Student: How does a binder grip a surface where nonpolar side chains lie among lysines and arginines, whose charges are costly to bury? That is the problem on bacterial large ribosomal subunit protein uL23.

The target sequence is: MESRKIILKPVVTEASMADMDDKRYTFDVDTRATKTQVKKAIEEIFDVKVVKVNILNVRGKLKRMGRYAGYTKKRRKAIVTLSSDSKEIKLFEE

The starting minibinder, 64 residues long, is: PSFEEELRMYERIKLELMRYFEEQGIDDNDPRFINRMVRFMESRLAMLERYLGPEGAEEFEQQQ

Folding the sequences together gives this model.
């Protein structure tokens, strides 16, 4: 029901393509999302098995716009680790 | 050091890491940032487990 509202977009990284991070994927998620919500959503959307979720909150960045400064929108990231026997998540298909 | 002191130390380290990456022009989608923050979070989790035990650490993280 709310899986698509929980998982906003994947973060494409070279590490996920280099096979150096053991089935680790990063997503931008709803700012209210919990580890449990993310785990369930990823498993449902991609039909994979998640063993760990790390949540990272990224504060807005100060950006200078001429003589004025403002903050960018805060972001919440989920770093999802899949089971070693799980299939991969294809992030860079289209 | 006390649990509260450790919590404050980890919070300061997190802010310093985020500042460092901003100063380097490394955006939050860059694997250098993401991988470093994963290591930070794993270290913090280990600290939480030392003070609270594995179940206590999990409960504490749910509140964050």
């Amino acid at each position: 029901m709310e899986s698509r509202k929980i998982i906003l977009k994947p973060v494409v990284t070279e590490a996920s393509m280099a096979d150096m991070d053991d089935k680790r994927y990063t997503f931008d998620v709803d700012t209210r999302a919990t580890k449990t919500q993310v785990k369930k959503a990823i498993e449902e959307i991609f039909d994979v098995k998640v063993v760990k979720v790390n949540i990272l909150n990224v504060r807005g960045k100060l950006k200078r716009m001429g003589r004025y400064a403002g903050y960018t929108k805060k972001r919440r990231k989920a770093i999802v680790t899949l089971s070693s026997d799980s299939k991969e998540i294809k992030l860079f298909e289209e | 050091p006390s649990f509260e002191e450790e919590l404050r130390m980890y919070e300061r380290i997190k802010l310093e890491l985020m500042r460092y990456f901003e100063e380097q022009g490394i955006d939050d989608n860059d694997p250098r940032f993401i991988n470093r923050m994963v290591r930070f979070m794993e270290s913090r989790l280990a600290m939480l487990e030392r003070y609270l035990g594995p179940e206590g650490a999990e409960e504490f993280e749910q509140q964050q």

Tutor: All structures and outcomes here are computed, and none is confirmed by experiment. At the start, the binder's helix 2 lies across target Leu56, Val58 and Ile79, with further contacts from the preceding loop and helices 1 and 3. Each step modifies the running best and is compared with it.

Student: Does Leu15Gln/Met18Phe/Asp28Trp make this a weaker binder?

Tutor: Yes, far weaker in the prediction, with no reliable bound arrangement. Leu15 and Met18 in helix 1 have little contact to lose, but the binder's loop Asp28 forms salt bridges with target Arg75 and Lys77, despite lying near the target's own Asp28. Losing those bridges is a plausible cause, though it is not isolated.

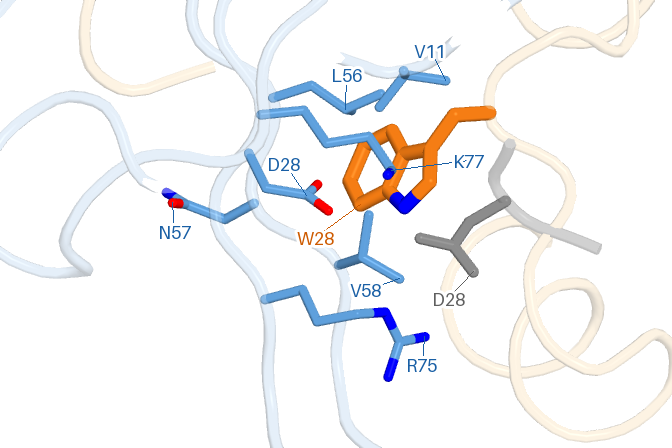
Asp28Trp overlaid on the earlier pose near target Arg75 and Lys77, with the old side chain gray, the new one orange and target residues blue. Throughout, dashed lines are the polar contacts of just the one model drawn; some don't hold up in repeat predictions, and the text doesn't count them.

Student: Does Glu42Phe strengthen binding?

Tutor: No, predicted binding gets much weaker, and the binder's placement becomes uncertain. Glu42 in helix 2 pairs with target Lys52. Phenylalanine removes the charge and adds bulk, which suggests that this spot favors an acid.

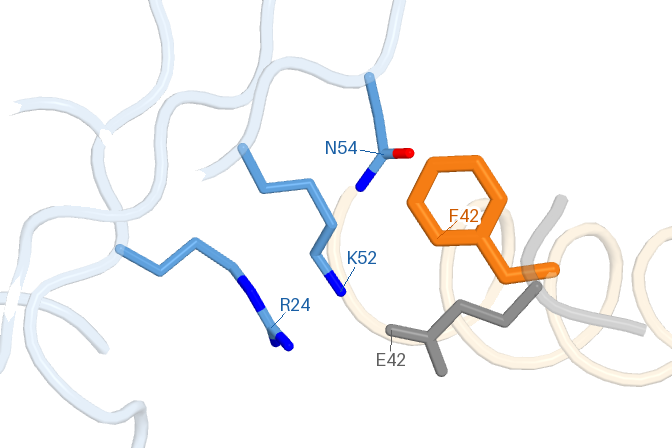
Glu42Phe overlaid on the earlier pose near target Arg24, Lys52 and Asn54.

Student: Is Arg19Asp tolerated without loss of affinity?

Tutor: Yes, and predicted affinity even improves. Arg19 in helix 1 has no steady target partner, whereas aspartate forms a salt bridge with target Arg59. Presenting the opposite charge to that arginine probably explains the gain. This becomes the running best.

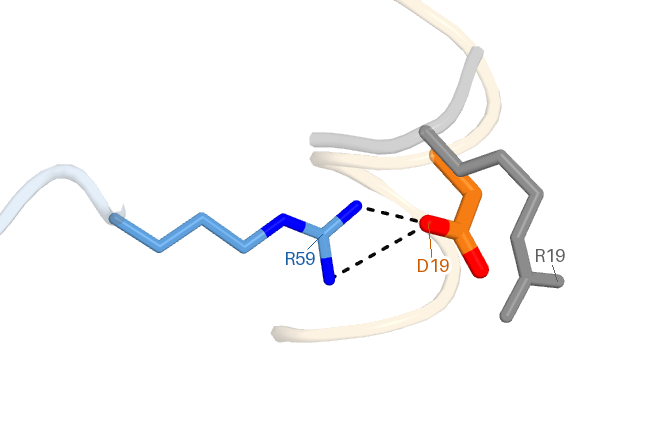
Arg19Asp beside target Arg59.

Student: What is the expected outcome of Met18Leu/Asn29Ile/Asn35Thr?

Tutor: Probably greatly diminished binding, with no dependable docking. The binder's loop Asn29 rests against target Val11 and hydrogen-bonds to target Lys77, a bond that an isoleucine side chain cannot make. Met18 and helix 2's Asn35 only graze the target, but their replacements may contribute.

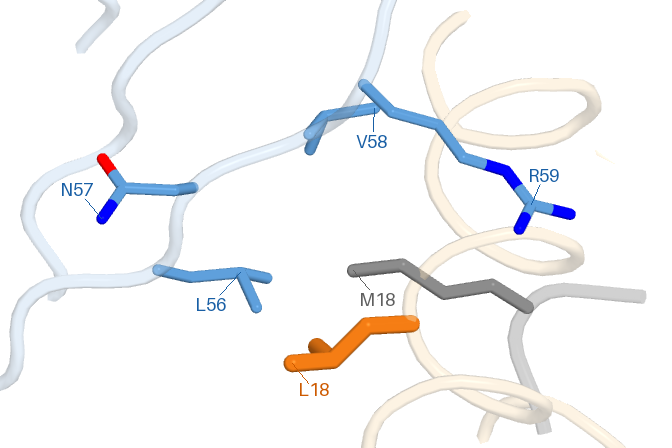
Met18Leu overlaid on the earlier pose near target Leu56, Asn57, Val58 and Arg59.

Student: Would Phe33Trp count as affinity-maturing?

Tutor: No, it erodes predicted affinity. Either ring in helix 2 covers target Leu56 and Val58. Tryptophan also reaches target Lys77, but binder Asp28 loses its packing against target Arg75, so the larger ring may disturb the neighboring loop.

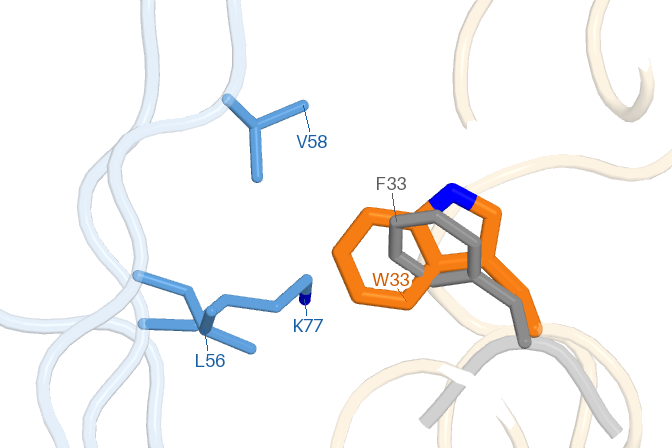
Phe33Trp beside target Leu56, Val58 and Lys77.

Student: Is the binder weaker with Leu15Asp/Asp28Phe/Val38Phe?

Tutor: Yes, it is predicted to be far weaker and finds no settled position. The loop again loses the acid that pairs with target Arg75 and Lys77. In helix 2, phenylalanine may also be too large where Val38 meets target Ile79. Leu15 only brushes target Arg59.

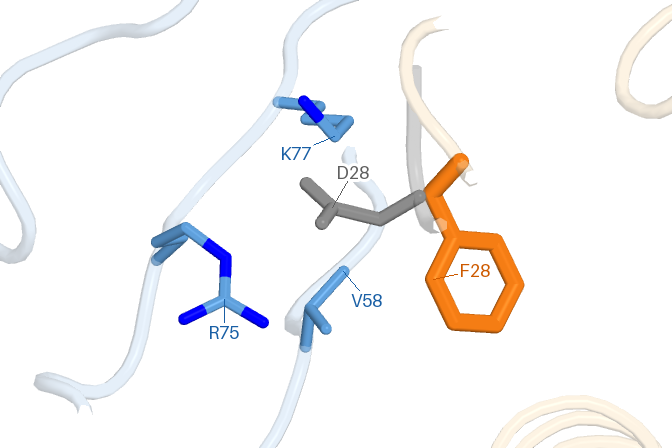
Asp28Phe overlaid on the earlier pose near target Val58, Arg75 and Lys77.

Student: Does Asp19Ser/Pro31Lys/Asn35Ser tighten binding?

Tutor: No, modelled binding weakens greatly, leaving no clear complex. Serine gives up Asp19's salt bridge to target Arg59. Pro31, early in helix 2, sits against target Thr13 and Ala15, and lysine there adds flexibility and positive charge. Either could matter, as could replacing Asn35 near target Arg24.

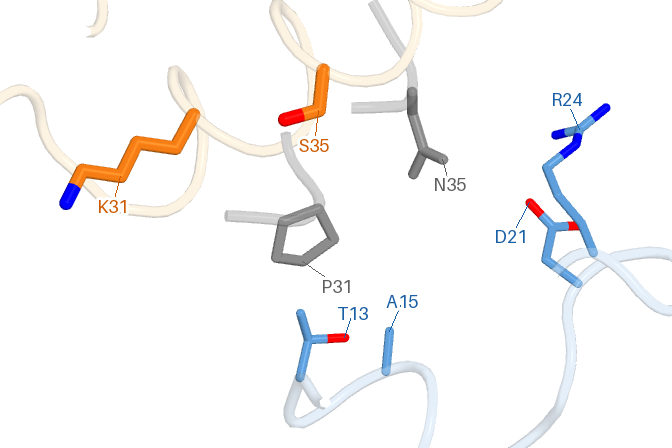
Pro31Lys/Asn35Ser overlaid on the earlier pose near target Thr13, Ala15 and Arg24.

Student: Can the binder take Met18Phe/Glu22Asp/Gln62Glu without losing affinity?

Tutor: Yes, and computed affinity rises. In helix 1, Phe18 lies against target Arg59, which methionine only skims. Glu22 already pairs with that arginine, but Asp22 forms salt bridges with both it and target Lys61. In helix 3, Glu62 hydrogen-bonds to target Thr36, where glutamine has no steady contact. The credit cannot be divided here, and all three carry forward.

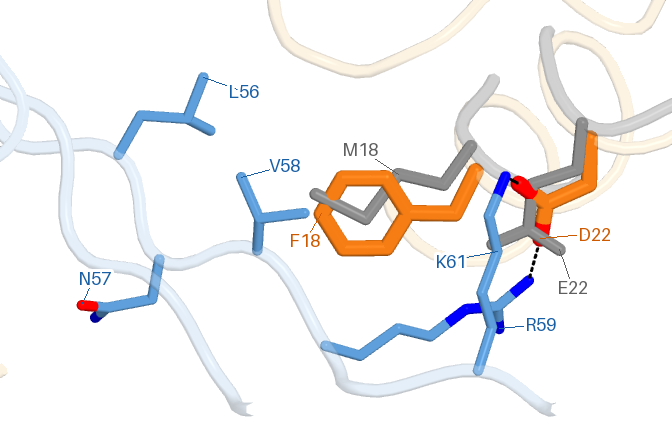
Met18Phe/Glu22Asp beside target Val58, Arg59 and Lys61.

Student: What should I expect from Phe18Ser/Asp22Asn/Asp28Arg?

Tutor: Probably much poorer binding, with no trustworthy placement. The binder gives up a ring against target Arg59 and an acid bridging target Arg59 and Lys61. Its new Arg28 would also face target Arg75 and Lys77, likely turning attraction into repulsion.

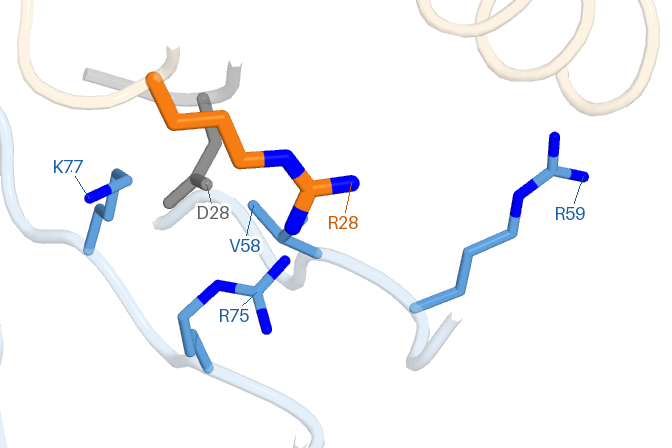
Asp28Arg overlaid on the earlier pose near target Val58, Arg75 and Lys77.

Student: Would Leu15Phe/Met41Ile/Glu42Leu mature affinity?

Tutor: No, predicted affinity falls steeply, and the complex is unresolved. The bridge to target Lys52 is removed, as with Glu42Phe. In helix 2, branched isoleucine may also fit target Asn54 and Leu56 less well than flexible Met41. The part played by binder Phe15 is unclear.

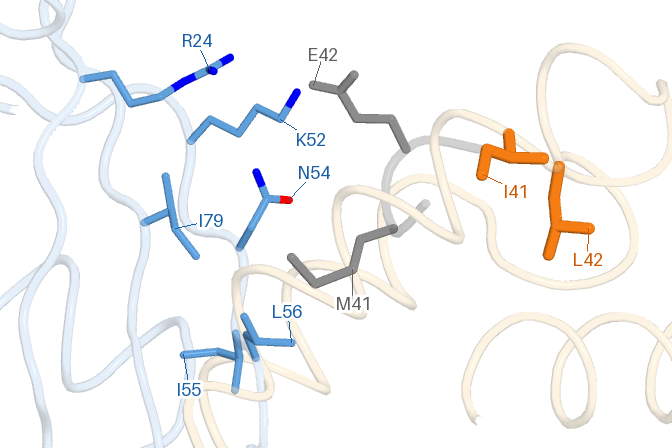
Met41Ile/Glu42Leu overlaid on the earlier pose near target Lys52, Asn54 and Leu56.

Student: Does Asp22Trp/Asp28Tyr/Val38Met weaken the binder?

Tutor: Yes, severely in the prediction, which yields no convincing arrangement. Aromatic rings replace the acids serving target Arg59, Lys61, Arg75 and Lys77. Rings can stack against such cations, but apparently do not compensate here. Val38Met also lengthens the side chain facing target Ile79.

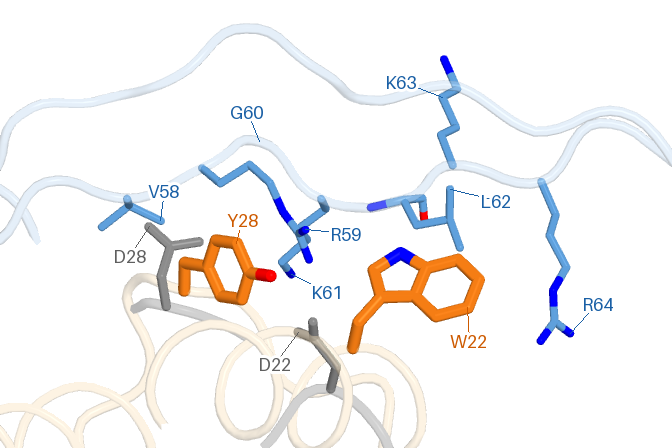
Asp28Tyr/Asp22Trp with target Val58, Arg59, Lys61 and Arg64.

Student: Is binding stronger with Phe18Leu/Asn29Val/Pro31Tyr?

Tutor: No, it is predicted to be much weaker, with the docking uncertain. Valine cannot reproduce Asn29's hydrogen bond to target Lys77, echoing the step with isoleucine. However, the binder also loses its ring against target Arg59 and its proline against target Ala15.

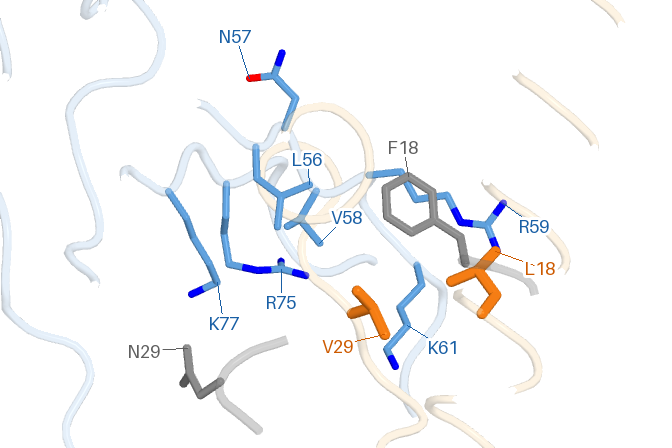
Phe18Leu/Asn29Val overlaid on the earlier pose near target Arg59, Arg75 and Lys77.

Student: Is Pro31Lys/Asn35His/Glu61Ser tolerated?

Tutor: No, much of the predicted affinity is lost, along with any definite placement. Serine removes the salt bridge from helix 3's Glu61 to target Lys35. Pro31 is again replaced in a losing variant, though never alone, and the faint contacts of binder Asn35 explain little.

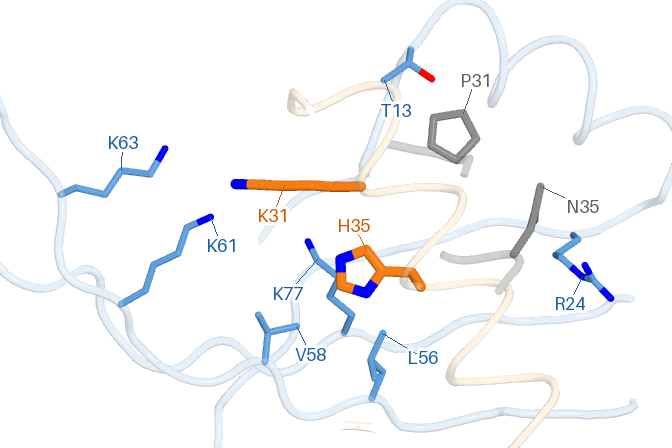
Pro31Lys/Asn35His overlaid on the earlier pose with target Thr13, Arg24 and Lys77.

Student: What is the likely outcome of Leu15Asn/Asp22Glu/Leu45Arg?

Tutor: Improved binding is predicted, and this becomes the running best. The contacts do not explain why. Asn15 only grazes target Arg59, as leucine does. Glu22 keeps the bridge to that arginine but merely leans on target Lys61. In helix 2, Arg45 replaces a leucine with no steady contact and brings a like charge near target Lys35.

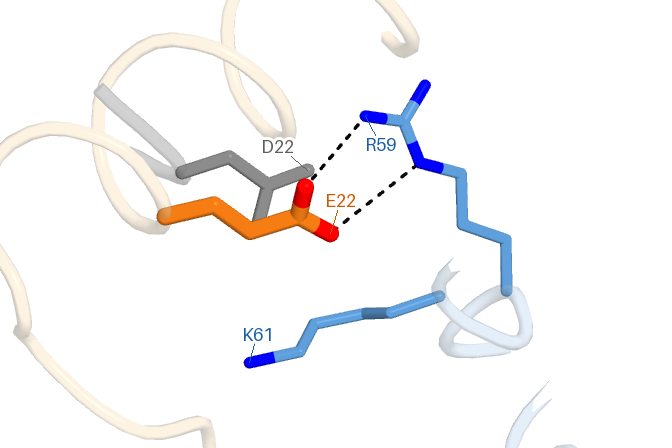
Asp22Glu beside target Arg59 and Lys61.

Student: Is Phe18Leu/Glu22Met/Arg45Asn an affinity-maturing change?

Tutor: No, it sharply erodes computed affinity. Leu18 and Met22 keep the packing against target Arg59 and Lys61, respectively, and Asn45 gains a hydrogen bond to target Asn54. But the salt bridges from binder Glu22 to target Arg59 and binder Glu61 to target Lys35 disappear, which may outweigh that gain.

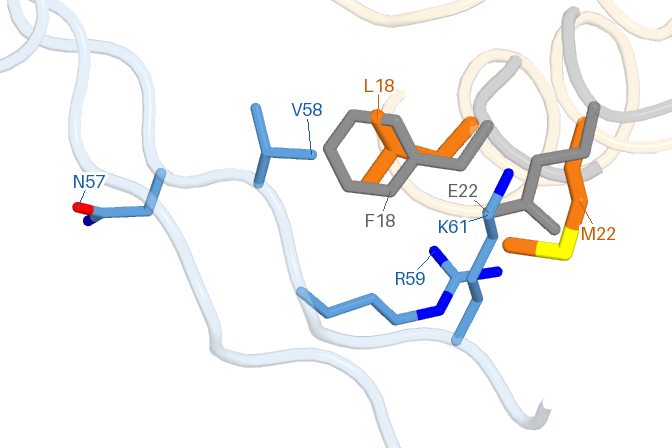
Phe18Leu/Glu22Met beside target Arg59 and Lys61.

Student: Does Phe18Tyr/Asn29Arg/Glu62Thr give a weaker binder?

Tutor: Yes, a far weaker one as modelled. Tyr18 stays against target Arg59 and adds a hydrogen bond to the backbone of target Asn57. Arg29 still touches target Val11 but loses the bond to target Lys77, while Thr62 loses the hydrogen bonds that Glu62 now makes to target Thr34 and Thr36. Those losses plausibly dominate.

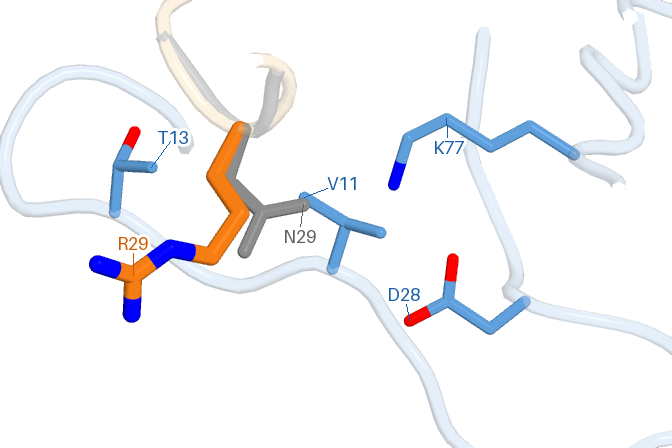
Asn29Arg beside target Val11, Thr13, Asp28 and Lys77.

Student: Does Asn29Gln/Met37Leu/Met41Trp strengthen binding?

Tutor: No, expected binding is much weaker, and no clear complex emerges. Glutamine keeps Asn29's amide but may overreach target Lys77. Both methionines in helix 2 lie against target Leu56, where a branched or bulky replacement may fit poorly.

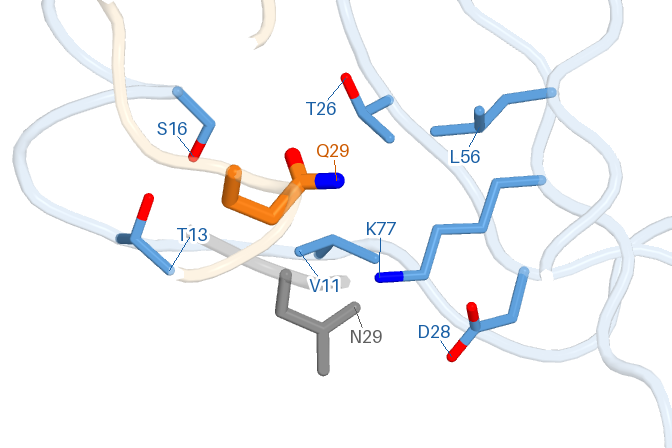
Asn29Gln with target Val11, Thr26 and Lys77.

Student: Is Phe18Met tolerated without loss of affinity?

Tutor: Yes, predicted affinity is about unchanged. Methionine now lies against target Arg59 as phenylalanine does, so the ring seems dispensable in this setting. The running best keeps Phe18.

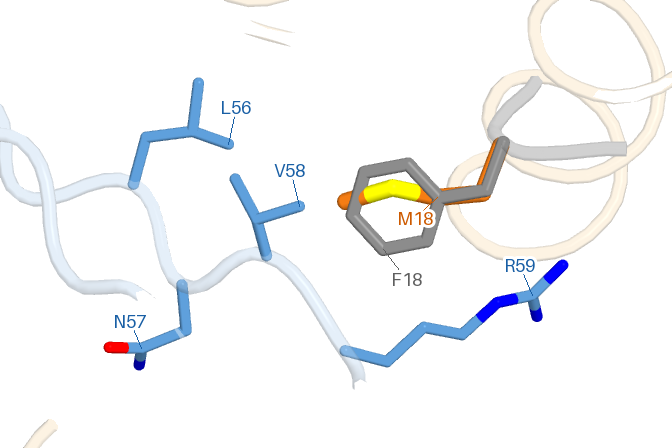
Phe18Met beside target Leu56, Asn57, Val58 and Arg59.

Student: What is the expected effect of Ile34Phe?

Tutor: Probably diminished binding, so Ile34 stays. This helix 2 residue rests against target Lys77, and phenylalanine additionally reaches target Val11 and Thr26. The added contacts do not explain the loss, though crowding is possible.

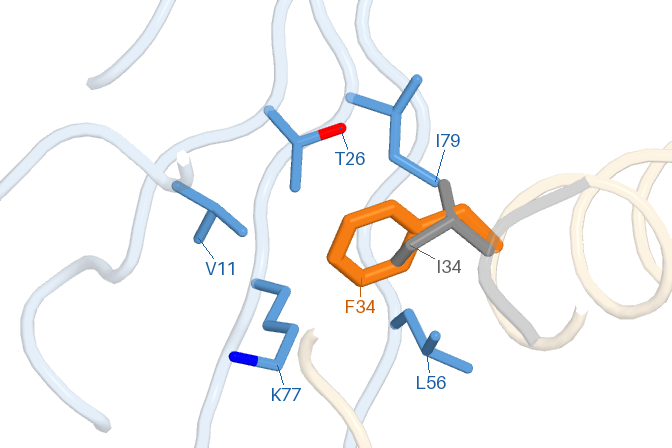
Ile34Phe beside target Val11, Thr26 and Lys77.

Student: Which design is best overall, and what does this target want?

Tutor: The best comes from the Leu15Asn/Asp22Glu/Leu45Arg step. It differs from the start by Leu15Asn/Met18Phe/Arg19Asp/Leu45Arg/Gln62Glu and is predicted to bind far better, with a confidently modelled interface.

Its sequence is: PSFEEELRMYERIKNELFDYFEEQGIDDNDPRFINRMVRFMESRRAMLERYLGPEGAEEFEEQQ

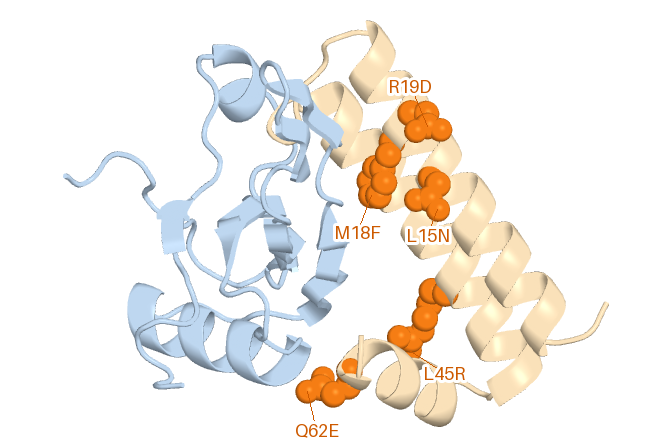
The final complex, with the target pale blue, the binder pale orange and side chains that differ from the start as orange spheres.

Tutor: The predictions favor a nonpolar center bordered by acids. Binder Phe33, Met37, Val38 and Met41 cover the patch formed by target Leu56, Val58 and Ile79, while binder Ile34 rests against target Lys77.

Around them, binder Asp19 and Glu22 pair with target Arg59, binder Asp28 with target Arg75 and Lys77, binder Glu42 with target Lys52, and binder Glu58 and Glu61 with target Lys35. The binder's Asn29 and Glu62 supply hydrogen bonds. Its position 18 accepts phenylalanine or methionine, and either acid at 22 appears in improved designs. Among the acids, only Asp19 and Glu42 are supported by single substitutions.

The predictions disfavor larger rings at binder positions 33 and 34, trading the paired acids for neutral or positive side chains, and, judging only from combined substitutions, replacing Asn29 or Pro31.